Engineer: The target is a protein-tyrosine-phosphatase from Actinomycetota, with this sequence: MTRRIALVCLGNICRSPMAHVVLEQRLADAGIDDVVVTSSGTGDWHVGQPMDERAAATLTAAGYDATRHRARNFTPDWFGEQDLILTMDASNHADVLALARSDEDRAKVRMYRSFDPEADTPDAEVPDPWYGGPEGFDEVLRMVERTTDGIVRYLSDAS

The starting minibinder is: NEVERVVEEIRAMDFSFLSKAEERKVKKAAHLLASLEENGLYGEEMEETKEYLESVLRRYKALQ

Modelled complex:
Amino acid sequence: MTRRIALVCLGNICRSPMAHVVLEQRLADAGIDDVVVTSSGTGDWHVGQPMDERAAATLTAAGYDATRHRARNFTPDWFGEQDLILTMDASNHADVLALARSDEDRAKVRMYRSFDPEADTPDAEVPDPWYGGPEGFDEVLRMVERTTDGIVRYLSDAS
Amino acid sequence: NEVERVVEEIRAMDFSFLSKAEERKVKKAAHLLASLEENGLYGEEMEETKEYLESVLRRYKALQ
Repeated sequence: MTRRIALVCLGNICRSPMAHVVLEQRLADAGIDDVVVTSSGTGDWHVGQPMDERAAATLTAAGYDATRHRARNFTPDWFGEQDLILTMDASNHADVLALARSDEDRAKVRMYRSFDPEADTPDAEVPDPWYGGPEGFDEVLRMVERTTDGIVRYLSDAS
Repeated sequence: NEVERVVEEIRAMDFSFLSKAEERKVKKAAHLLASLEENGLYGEEMEETKEYLESVLRRYKALQ
């Protein structure tokens, strides 16, 4: 049975695209072929745009393919399409929950870093690297790789 | 260009002088301005967004 996971941040040009690419690669490496990953943003400013250039450069330097991403907007229809919706920060989380229409919808939404084995709390965030210096993207990638390990473990245990 | 400069200055700014609500508004406005410039959508919305962000930058610089 195919499982559907959505990764959600603000603009879908930095955090959720990086998480999307890394998770797809790690699922492929693990031979897991019954999971579909998508990503989107709570804002629609960048719909149709490729990944942010700095995010793409960070992924490319680490050996990932960052060239296929096109930004999308999260809409209420996503609740019916997804089994799990993972939000990057508290603002993203609140915005997604504001679109929920039922307790079933709300039950699908979790903080992304709740899967990070190094997170101190279940509401730990991925900081938005669009603001700040270049080291922010390296930190996001480290968080994403750790969190992806947790997600893959979760999916393996739930199969 | 002037729009790109405003976006770059906001992206490099320390947001700690703003409330959380204002910070969210400023960050969303920066994304909007960057998108309007990228898509060549010059007009009232771009000018209003740029003017708002310039006012935020003036407040920030006054505190430095």

Analyst: Every structure and binding outcome here is an in silico prediction from a model, and none is a measurement.

Engineer: What does Arg11 to His do, in the binder's first helix?

Analyst: It brings a large predicted loss. Arg11 lies against the target's Trp130 and hydrogen-bonds to its backbone, despite the like charge of the target's Arg54 nearby, while its own backbone bonds to that of Gly132. With histidine, the model cannot place the binder reliably. A shorter, mostly neutral side chain may be unable to do arginine's job.

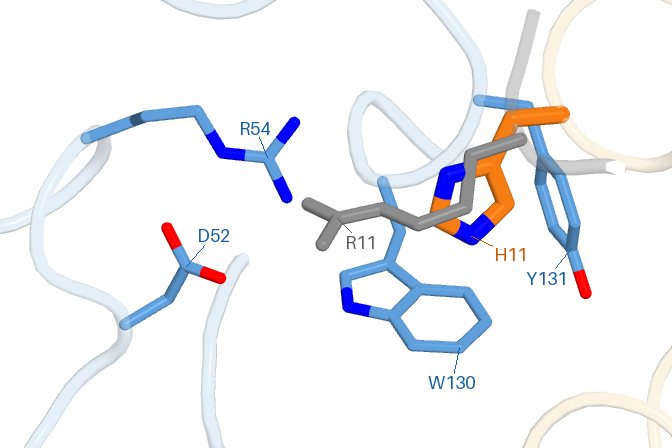
Arg11 to His near the target's Asp52, Arg54, Trp130 and Tyr131, with the old side chain gray, the new one orange and target residues blue. Each close-up shows one of several predicted models, with close polar atoms joined by dashes; only those that persist from model to model count as bonds in the text.

Engineer: And Ala30 to Val, in the second helix?

Analyst: That variant is far less likely to bind, by the model. Ala30 rests its methyl group on the target's Trp130, and with valine no dependable arrangement of the complex emerges. A branched side chain is probably too bulky for that spot.

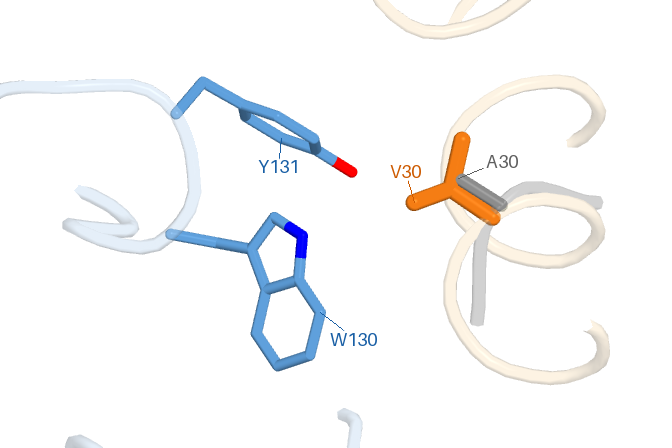
Ala30 to Val, with the target's Trp130 and Tyr131.

Engineer: What about Arg24 to Lys together with Glu38 to Asn, both in the second helix?

Analyst: The pair gives a predicted gain and becomes the template for what follows. Lys24 keeps arginine's hydrogen bond to the target's Ser91 and its salt bridge to Asp95. Asn38, like the glutamate, only grazes the target's Gln49. The contacts don't explain the gain, and neither substitution can be credited alone.

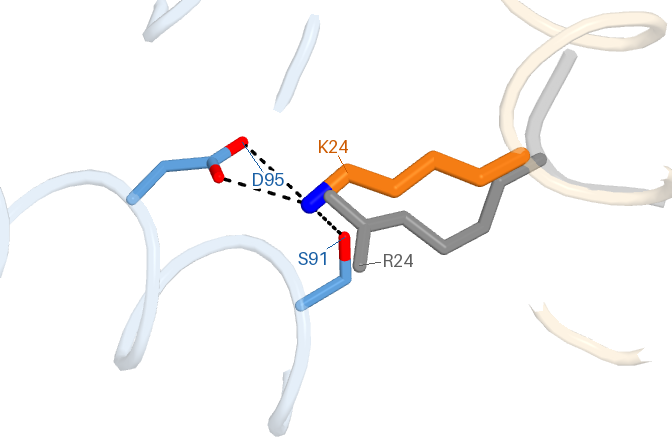
Arg24 to Lys, with the target's Ser91 and Asp95.

Engineer: Suppose Ser16 to Lys, in the loop after the first helix, is combined with Leu32 to Lys in the second.

Analyst: Predicted binding is about unchanged, so the template stays. Position 16 has no lasting contact with the target either way. Lys32 leans on the target's Trp45 as leucine does, presumably because the hydrocarbon part of lysine can also cover an aromatic ring.

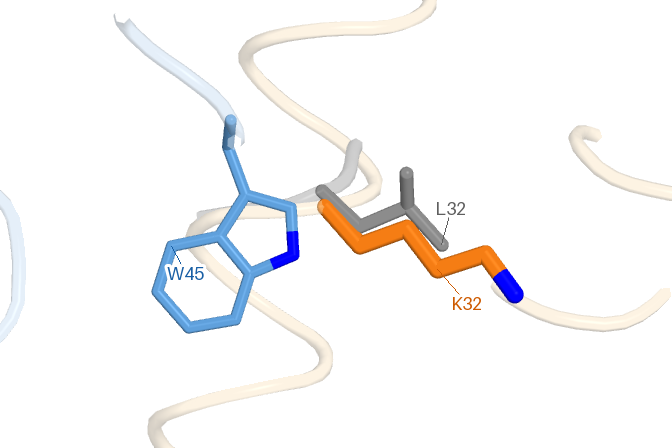
Leu32 to Lys, with the target's Trp45.

Engineer: How does Leu32 to Arg fare alongside Ser35 to Phe, a helical turn farther on?

Analyst: The predicted loss is large. In the template both residues touch the target's Trp45, but this variant has no trustworthy docked position. Since another long, positive residue is tolerated at 32, I suspect crowding by the phenylalanine, though the paired substitutions leave that open.

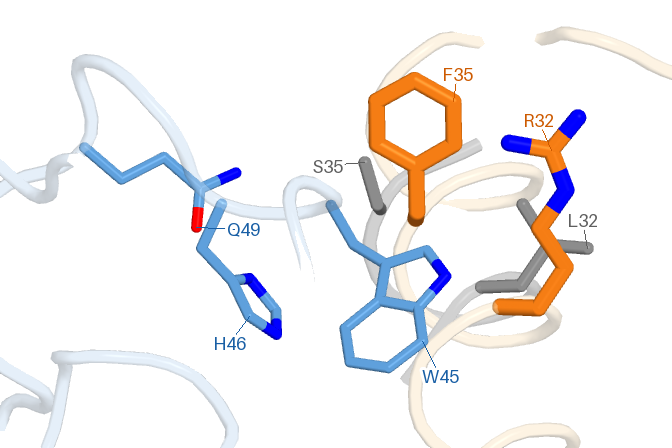
Ser35 to Phe and Leu32 to Arg, with the target's Trp45, His46 and Gln49.

Engineer: Does an aromatic ring suit position 11, with Arg11 to Tyr?

Analyst: By the model, it makes the binder much less likely to bind. Tyr11 contacts the target's Trp130 and Tyr131 and hydrogen-bonds to Asp128, and the binder's Val7 also reaches both rings. But arginine's bonds to Trp130 and Gly132 disappear, and the binder's Phe15 and Lys27 let go of Tyr131. The new contacts seem a poor exchange for the ones they displace.

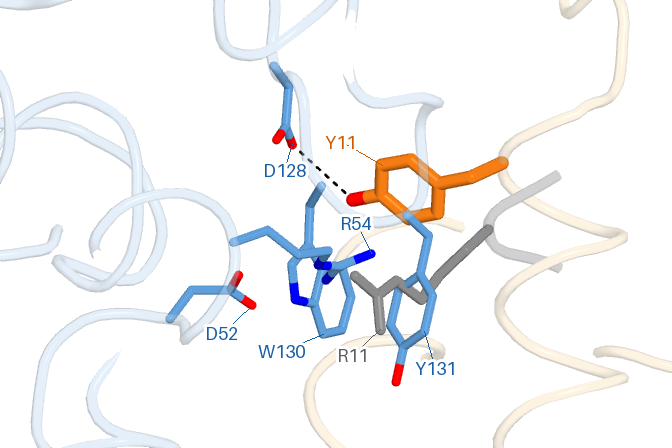
Arg11 to Tyr, with the target's Asp52, Arg54, Asp128, Trp130 and Tyr131.

Engineer: What happens with Ala30 to Val now that the template carries Lys24 and Asn38?

Analyst: Again there is a large predicted loss. This time Val30 does sit against the target's Trp130, but the binder shifts. Its Lys27 forms a salt bridge with the target's Asp128 and its Asn38 engages Gln49, while its Arg11 comes away from Trp130. That supports the idea that extra bulk at 30 pushes the binder out of place.

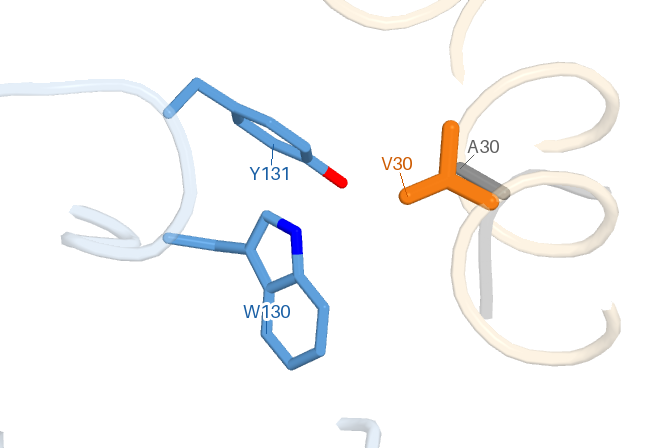
Ala30 to Val, beside the target's Trp130 and Tyr131.

Engineer: And His31 to Val with Ala34 to Gly, in the middle of the second helix?

Analyst: Together they leave the binder far less likely to bind, by the model, with no convincing placement. His31 nestles among the target's Leu10, Trp45 and Trp130 and hydrogen-bonds to His46 and Tyr131, while Ala34 touches Trp130. Valine's side chain cannot form hydrogen bonds, and glycine removes a methyl group and tends to loosen helices. Either could be responsible.

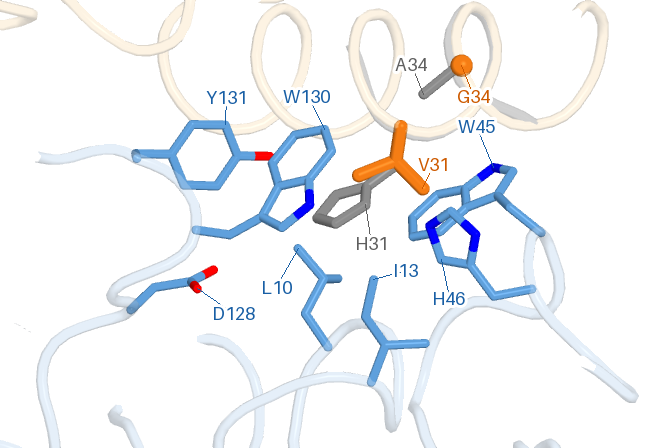
His31 to Val and Ala34 to Gly, overlaid on the template's pose, with the target's Leu10, Ile13, Trp45, His46, Asp128, Trp130 and Tyr131.

Engineer: What does a charge reversal in that helix do, Lys27 to Glu?

Analyst: It causes a large predicted loss. Lys27 lies along the target's Tyr131 and shares a hydrogen bond with it involving the backbone. With glutamate, the modelled complex is too uncertain to read. The shorter side chain may cover the ring poorly, and its charge may be repelled by the target's Asp128.

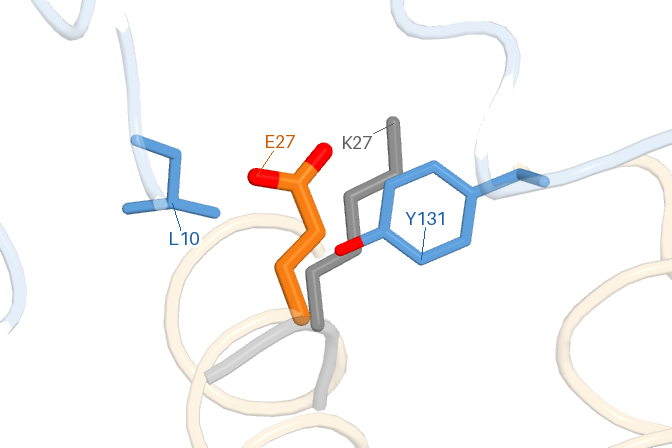
Lys27 to Glu, with the target's Leu10 and Tyr131.

Engineer: And the same kind of reversal in the first helix, Arg11 to Glu?

Analyst: Binding is much less likely, by the model, and the binder finds no credible position. One might expect an acid to pair with the target's Arg54. However, the target's Asp52 is also close, and glutamate cannot donate arginine's hydrogen bond to the Trp130 backbone. A single neighboring charge appears to be a poor guide to this site.

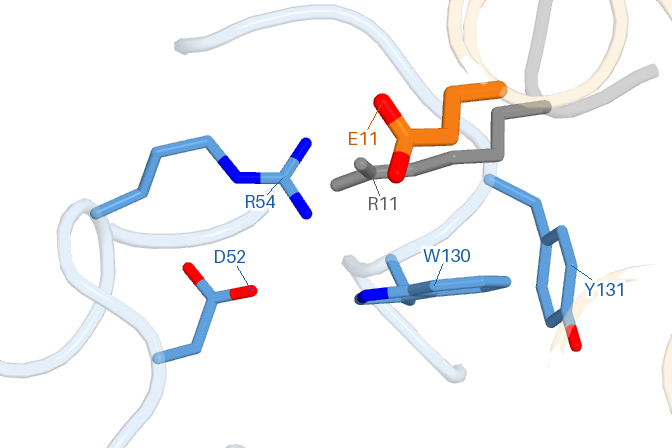
Arg11 to Glu, with the target's Asp52, Arg54, Trp130 and Tyr131.

Engineer: What comes of Ala34 to Phe?

Analyst: A predicted gain, and Phe34 joins the template. Alanine touches only the target's Trp130, whereas phenylalanine keeps that contact and extends to His46. Its ring probably fills open space beside the two aromatic side chains. So positions 30 and 34 face the same tryptophan but seem to have very different amounts of room.

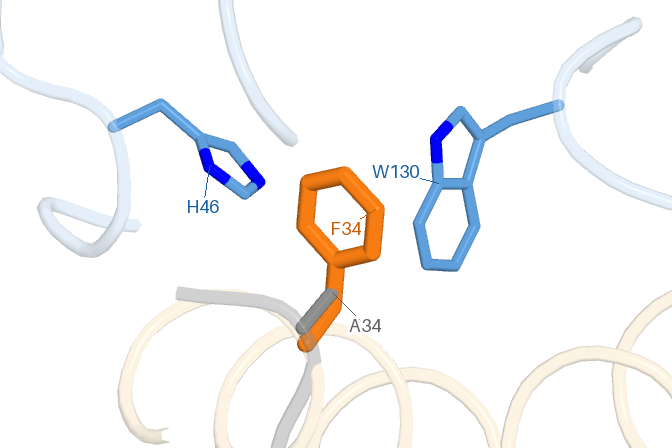
Ala34 to Phe, with the target's His46 and Trp130.

Engineer: One turn along, what about Asn38 to Arg?

Analyst: This variant is more likely to bind, by the model, and is carried forward. Asn38 has no consistent contact with the target. Arg38 stretches along the target's Gln49 and hydrogen-bonds to His46 and the backbone of Trp45, while the binder's Ser35 gives up its own bond to that backbone. Arginine's reach and hydrogen-bond donors plausibly more than repay the trade.

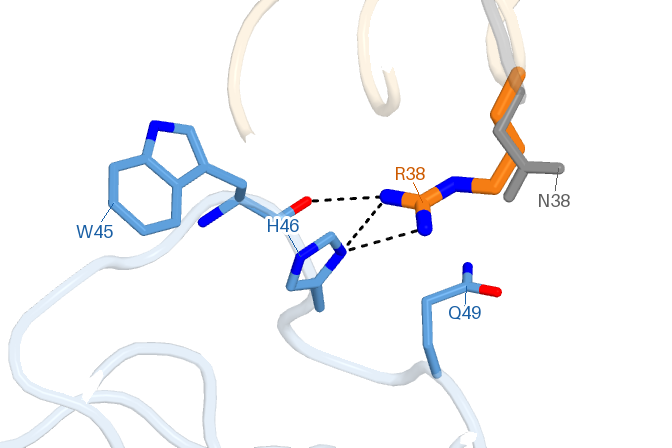
Asn38 to Arg, with the target's Trp45, His46 and Gln49.

Engineer: With Phe34 and Arg38 in place, how does Arg11 to Met do?

Analyst: The model gives it a large predicted loss. Met11 still lies on the target's Trp130, its backbone bonds to Gly132, and the like-charge pairing with Arg54 is gone. But so are the positive charge and the hydrogen bond to the Trp130 backbone. A long, greasy side chain alone appears insufficient.

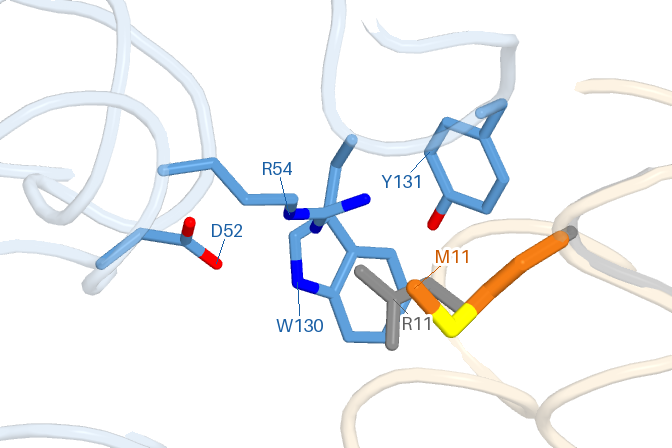
Arg11 to Met, with the target's Asp52, Arg54, Trp130 and Tyr131.

Engineer: What if position 38 returns to its starting residue, Arg38 to Glu?

Analyst: That is a predicted loss. Glu38 makes no persistent contact, so the links to the target's Trp45, His46 and Gln49 go, although the binder's Ser35 recovers its bond to the Trp45 backbone. A carboxylate cannot donate to a backbone carbonyl, which fits the view that this site favors a long donor.

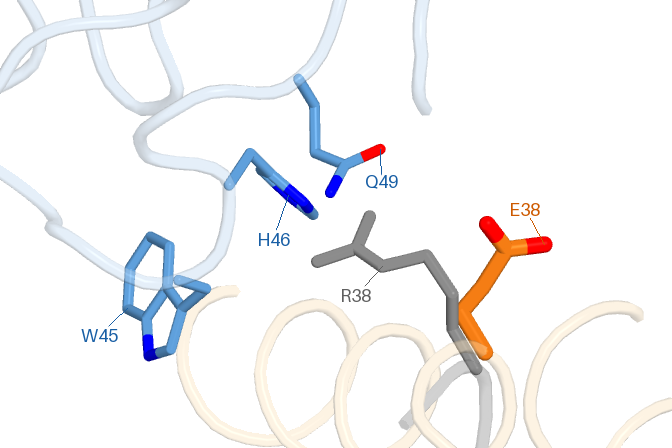
Arg38 to Glu, with the target's Trp45, His46 and Gln49.

Engineer: And Arg11 to Lys?

Analyst: There is essentially no predicted change, and the template keeps arginine. Lys11 rests on the target's Trp130 near Arg54 and makes the backbone bond to Gly132. Like methionine, it lacks the hydrogen bond to the Trp130 backbone, so that bond looks dispensable. What lysine shares with arginine, unlike histidine, tyrosine, glutamate or methionine, is a long chain with a positive tip. I infer that the charge matters, perhaps through attraction to the tryptophan ring or the target's Asp52.

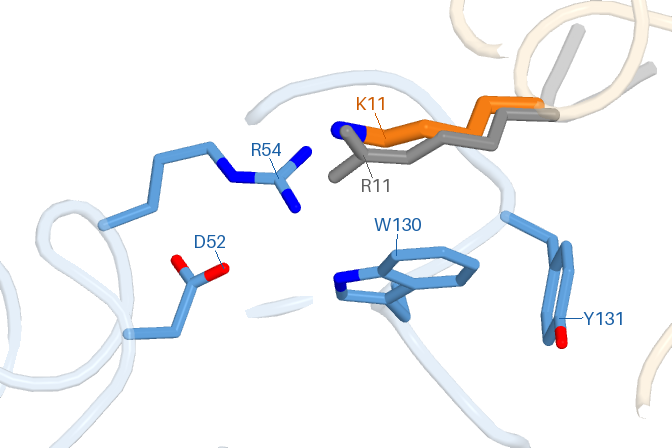
Arg11 to Lys, with the target's Asp52, Arg54, Trp130 and Tyr131.

Engineer: How does Arg38 to Trp compare with the template?

Analyst: It is far less likely to bind, by the model. Trp38 keeps contact with the target's Gln49 but loses the hydrogen bonds to Trp45 and His46. The binder's Ser35 bonds to the Trp45 backbone again, and its Arg11 pairs with Asp52. Farther off, its Lys24 no longer packs against the target's Ser91, and its Lys28 loses a salt bridge to Asp95. The rigid ring may disturb how the whole helix sits.

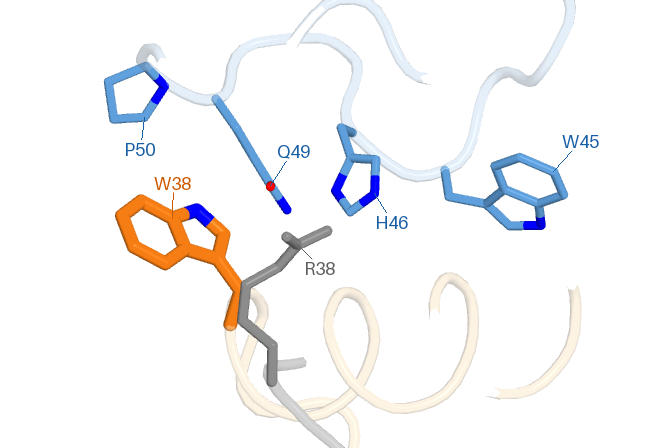
Arg38 to Trp, with the target's Trp45, His46, Gln49 and Pro50.

Engineer: What does His31 to Tyr do by itself?

Analyst: It produces a large predicted loss. Tyr31 touches the target's Leu10, Trp45, His46, Trp130 and Tyr131 and hydrogen-bonds to Asp128, but histidine's bonds to His46 and Tyr131 are lost. The binder's Arg38 also trades its bond to the Trp45 backbone for one to Gln49. This pocket seems to need histidine's compact ring and well-placed nitrogens more than extra surface.

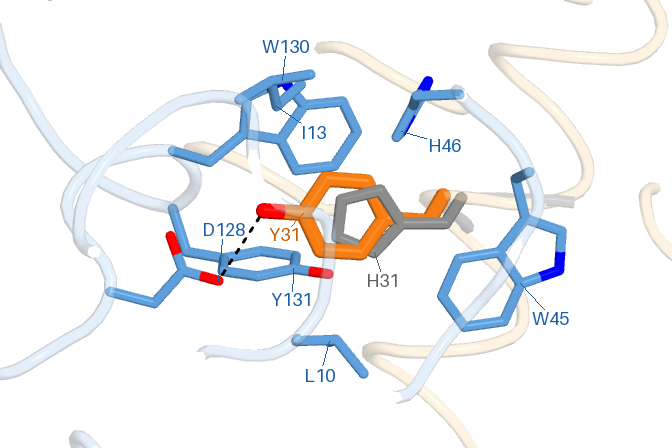
His31 to Tyr, with the target's Leu10, Ile13, Trp45, His46, Asp128, Trp130 and Tyr131.

Engineer: And swapping one hydrophobic residue for another, Phe34 to Ile?

Analyst: The variant is less likely to bind, by the model. Ile34 holds on to the target's Trp130 but no longer reaches His46. The binder's Val7 gains contact with Trp130 and its Ser35 bonds to the Trp45 backbone, without making up the difference. As with alanine, the missing ingredient appears to be a ring broad enough to meet both Trp130 and His46.

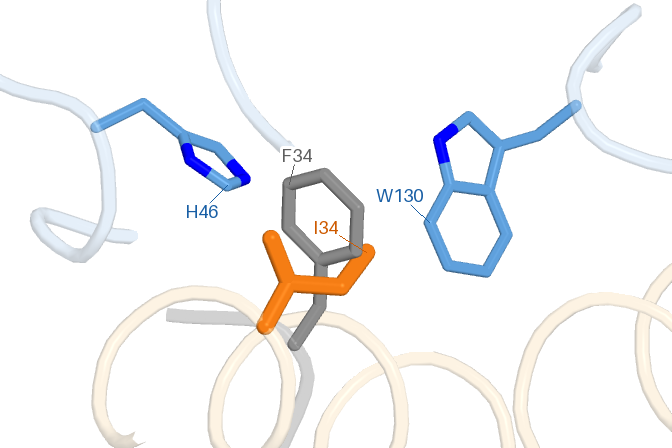
Phe34 to Ile, with the target's His46 and Trp130.

Engineer: What about Ser35 to Gly?

Analyst: The result is a predicted loss, so serine stays. Ser35 sits against the target's Trp45, which glycine hardly brushes. Serine's hydrogen bond is already absent in this template, so the likelier causes are the lost packing and a more flexible helix.

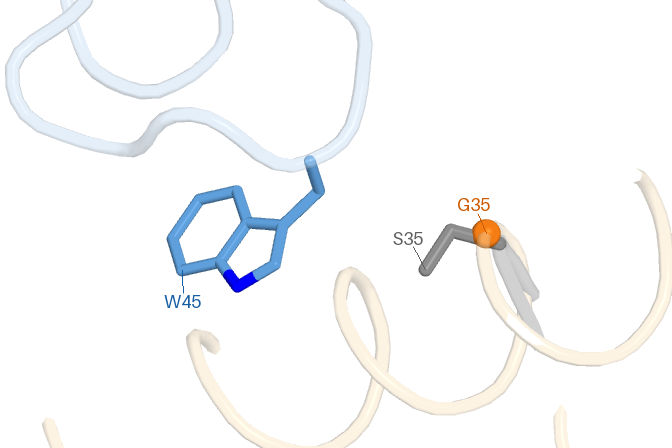
Ser35 to Gly, with the target's Trp45.

Engineer: Which design comes out best overall?

Analyst: The template carrying Arg24 to Lys, Ala34 to Phe and Glu38 to Arg, the last by way of asparagine. It shows a large predicted gain over the start, and its interface is modelled with confidence.

Its sequence is: NEVERVVEEIRAMDFSFLSKAEEKKVKKAAHLLFSLERNGLYGEEMEETKEYLESVLRRYKALQ

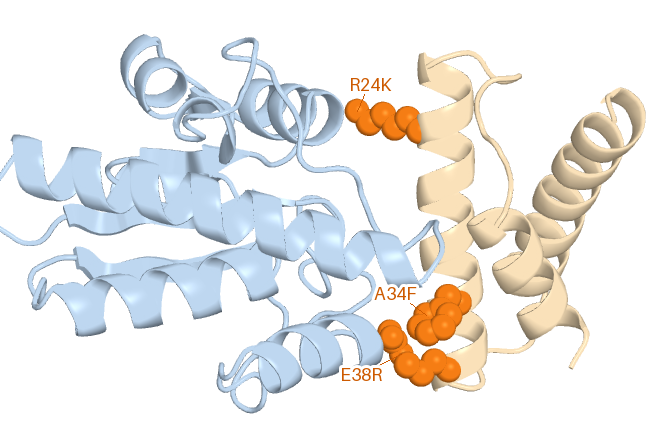
The whole final complex, with the target pale blue, the binder pale orange and the side chains that differ from the start as orange spheres.

Engineer: So what does this target want from a binder?

Analyst: The predictions favor a helix laid across the target's Trp45, His46, Trp130 and Tyr131. At its center is the binder's His31, both packing and hydrogen-bonding. Around it, they favor a small alanine at 30, an aromatic ring at 34 meeting Trp130 and His46, serine at 35 against Trp45, and arginine at 38 reaching the Trp45 backbone, His46 and Gln49. Position 11 wants arginine or lysine on Trp130. The binder's Lys27 and Phe15 cover Tyr131, while its Lys24 and Lys28 pair with Asp95. Positions 16 and 32 appear to tolerate lysine.

The predictions argue against acids at 11, 27 and 38, neutral residues at 11, valine at 30, tyrosine at 31, glycine at 35 and tryptophan at 38. Added contacts appear to help where they extend the interface while leaving its core in place.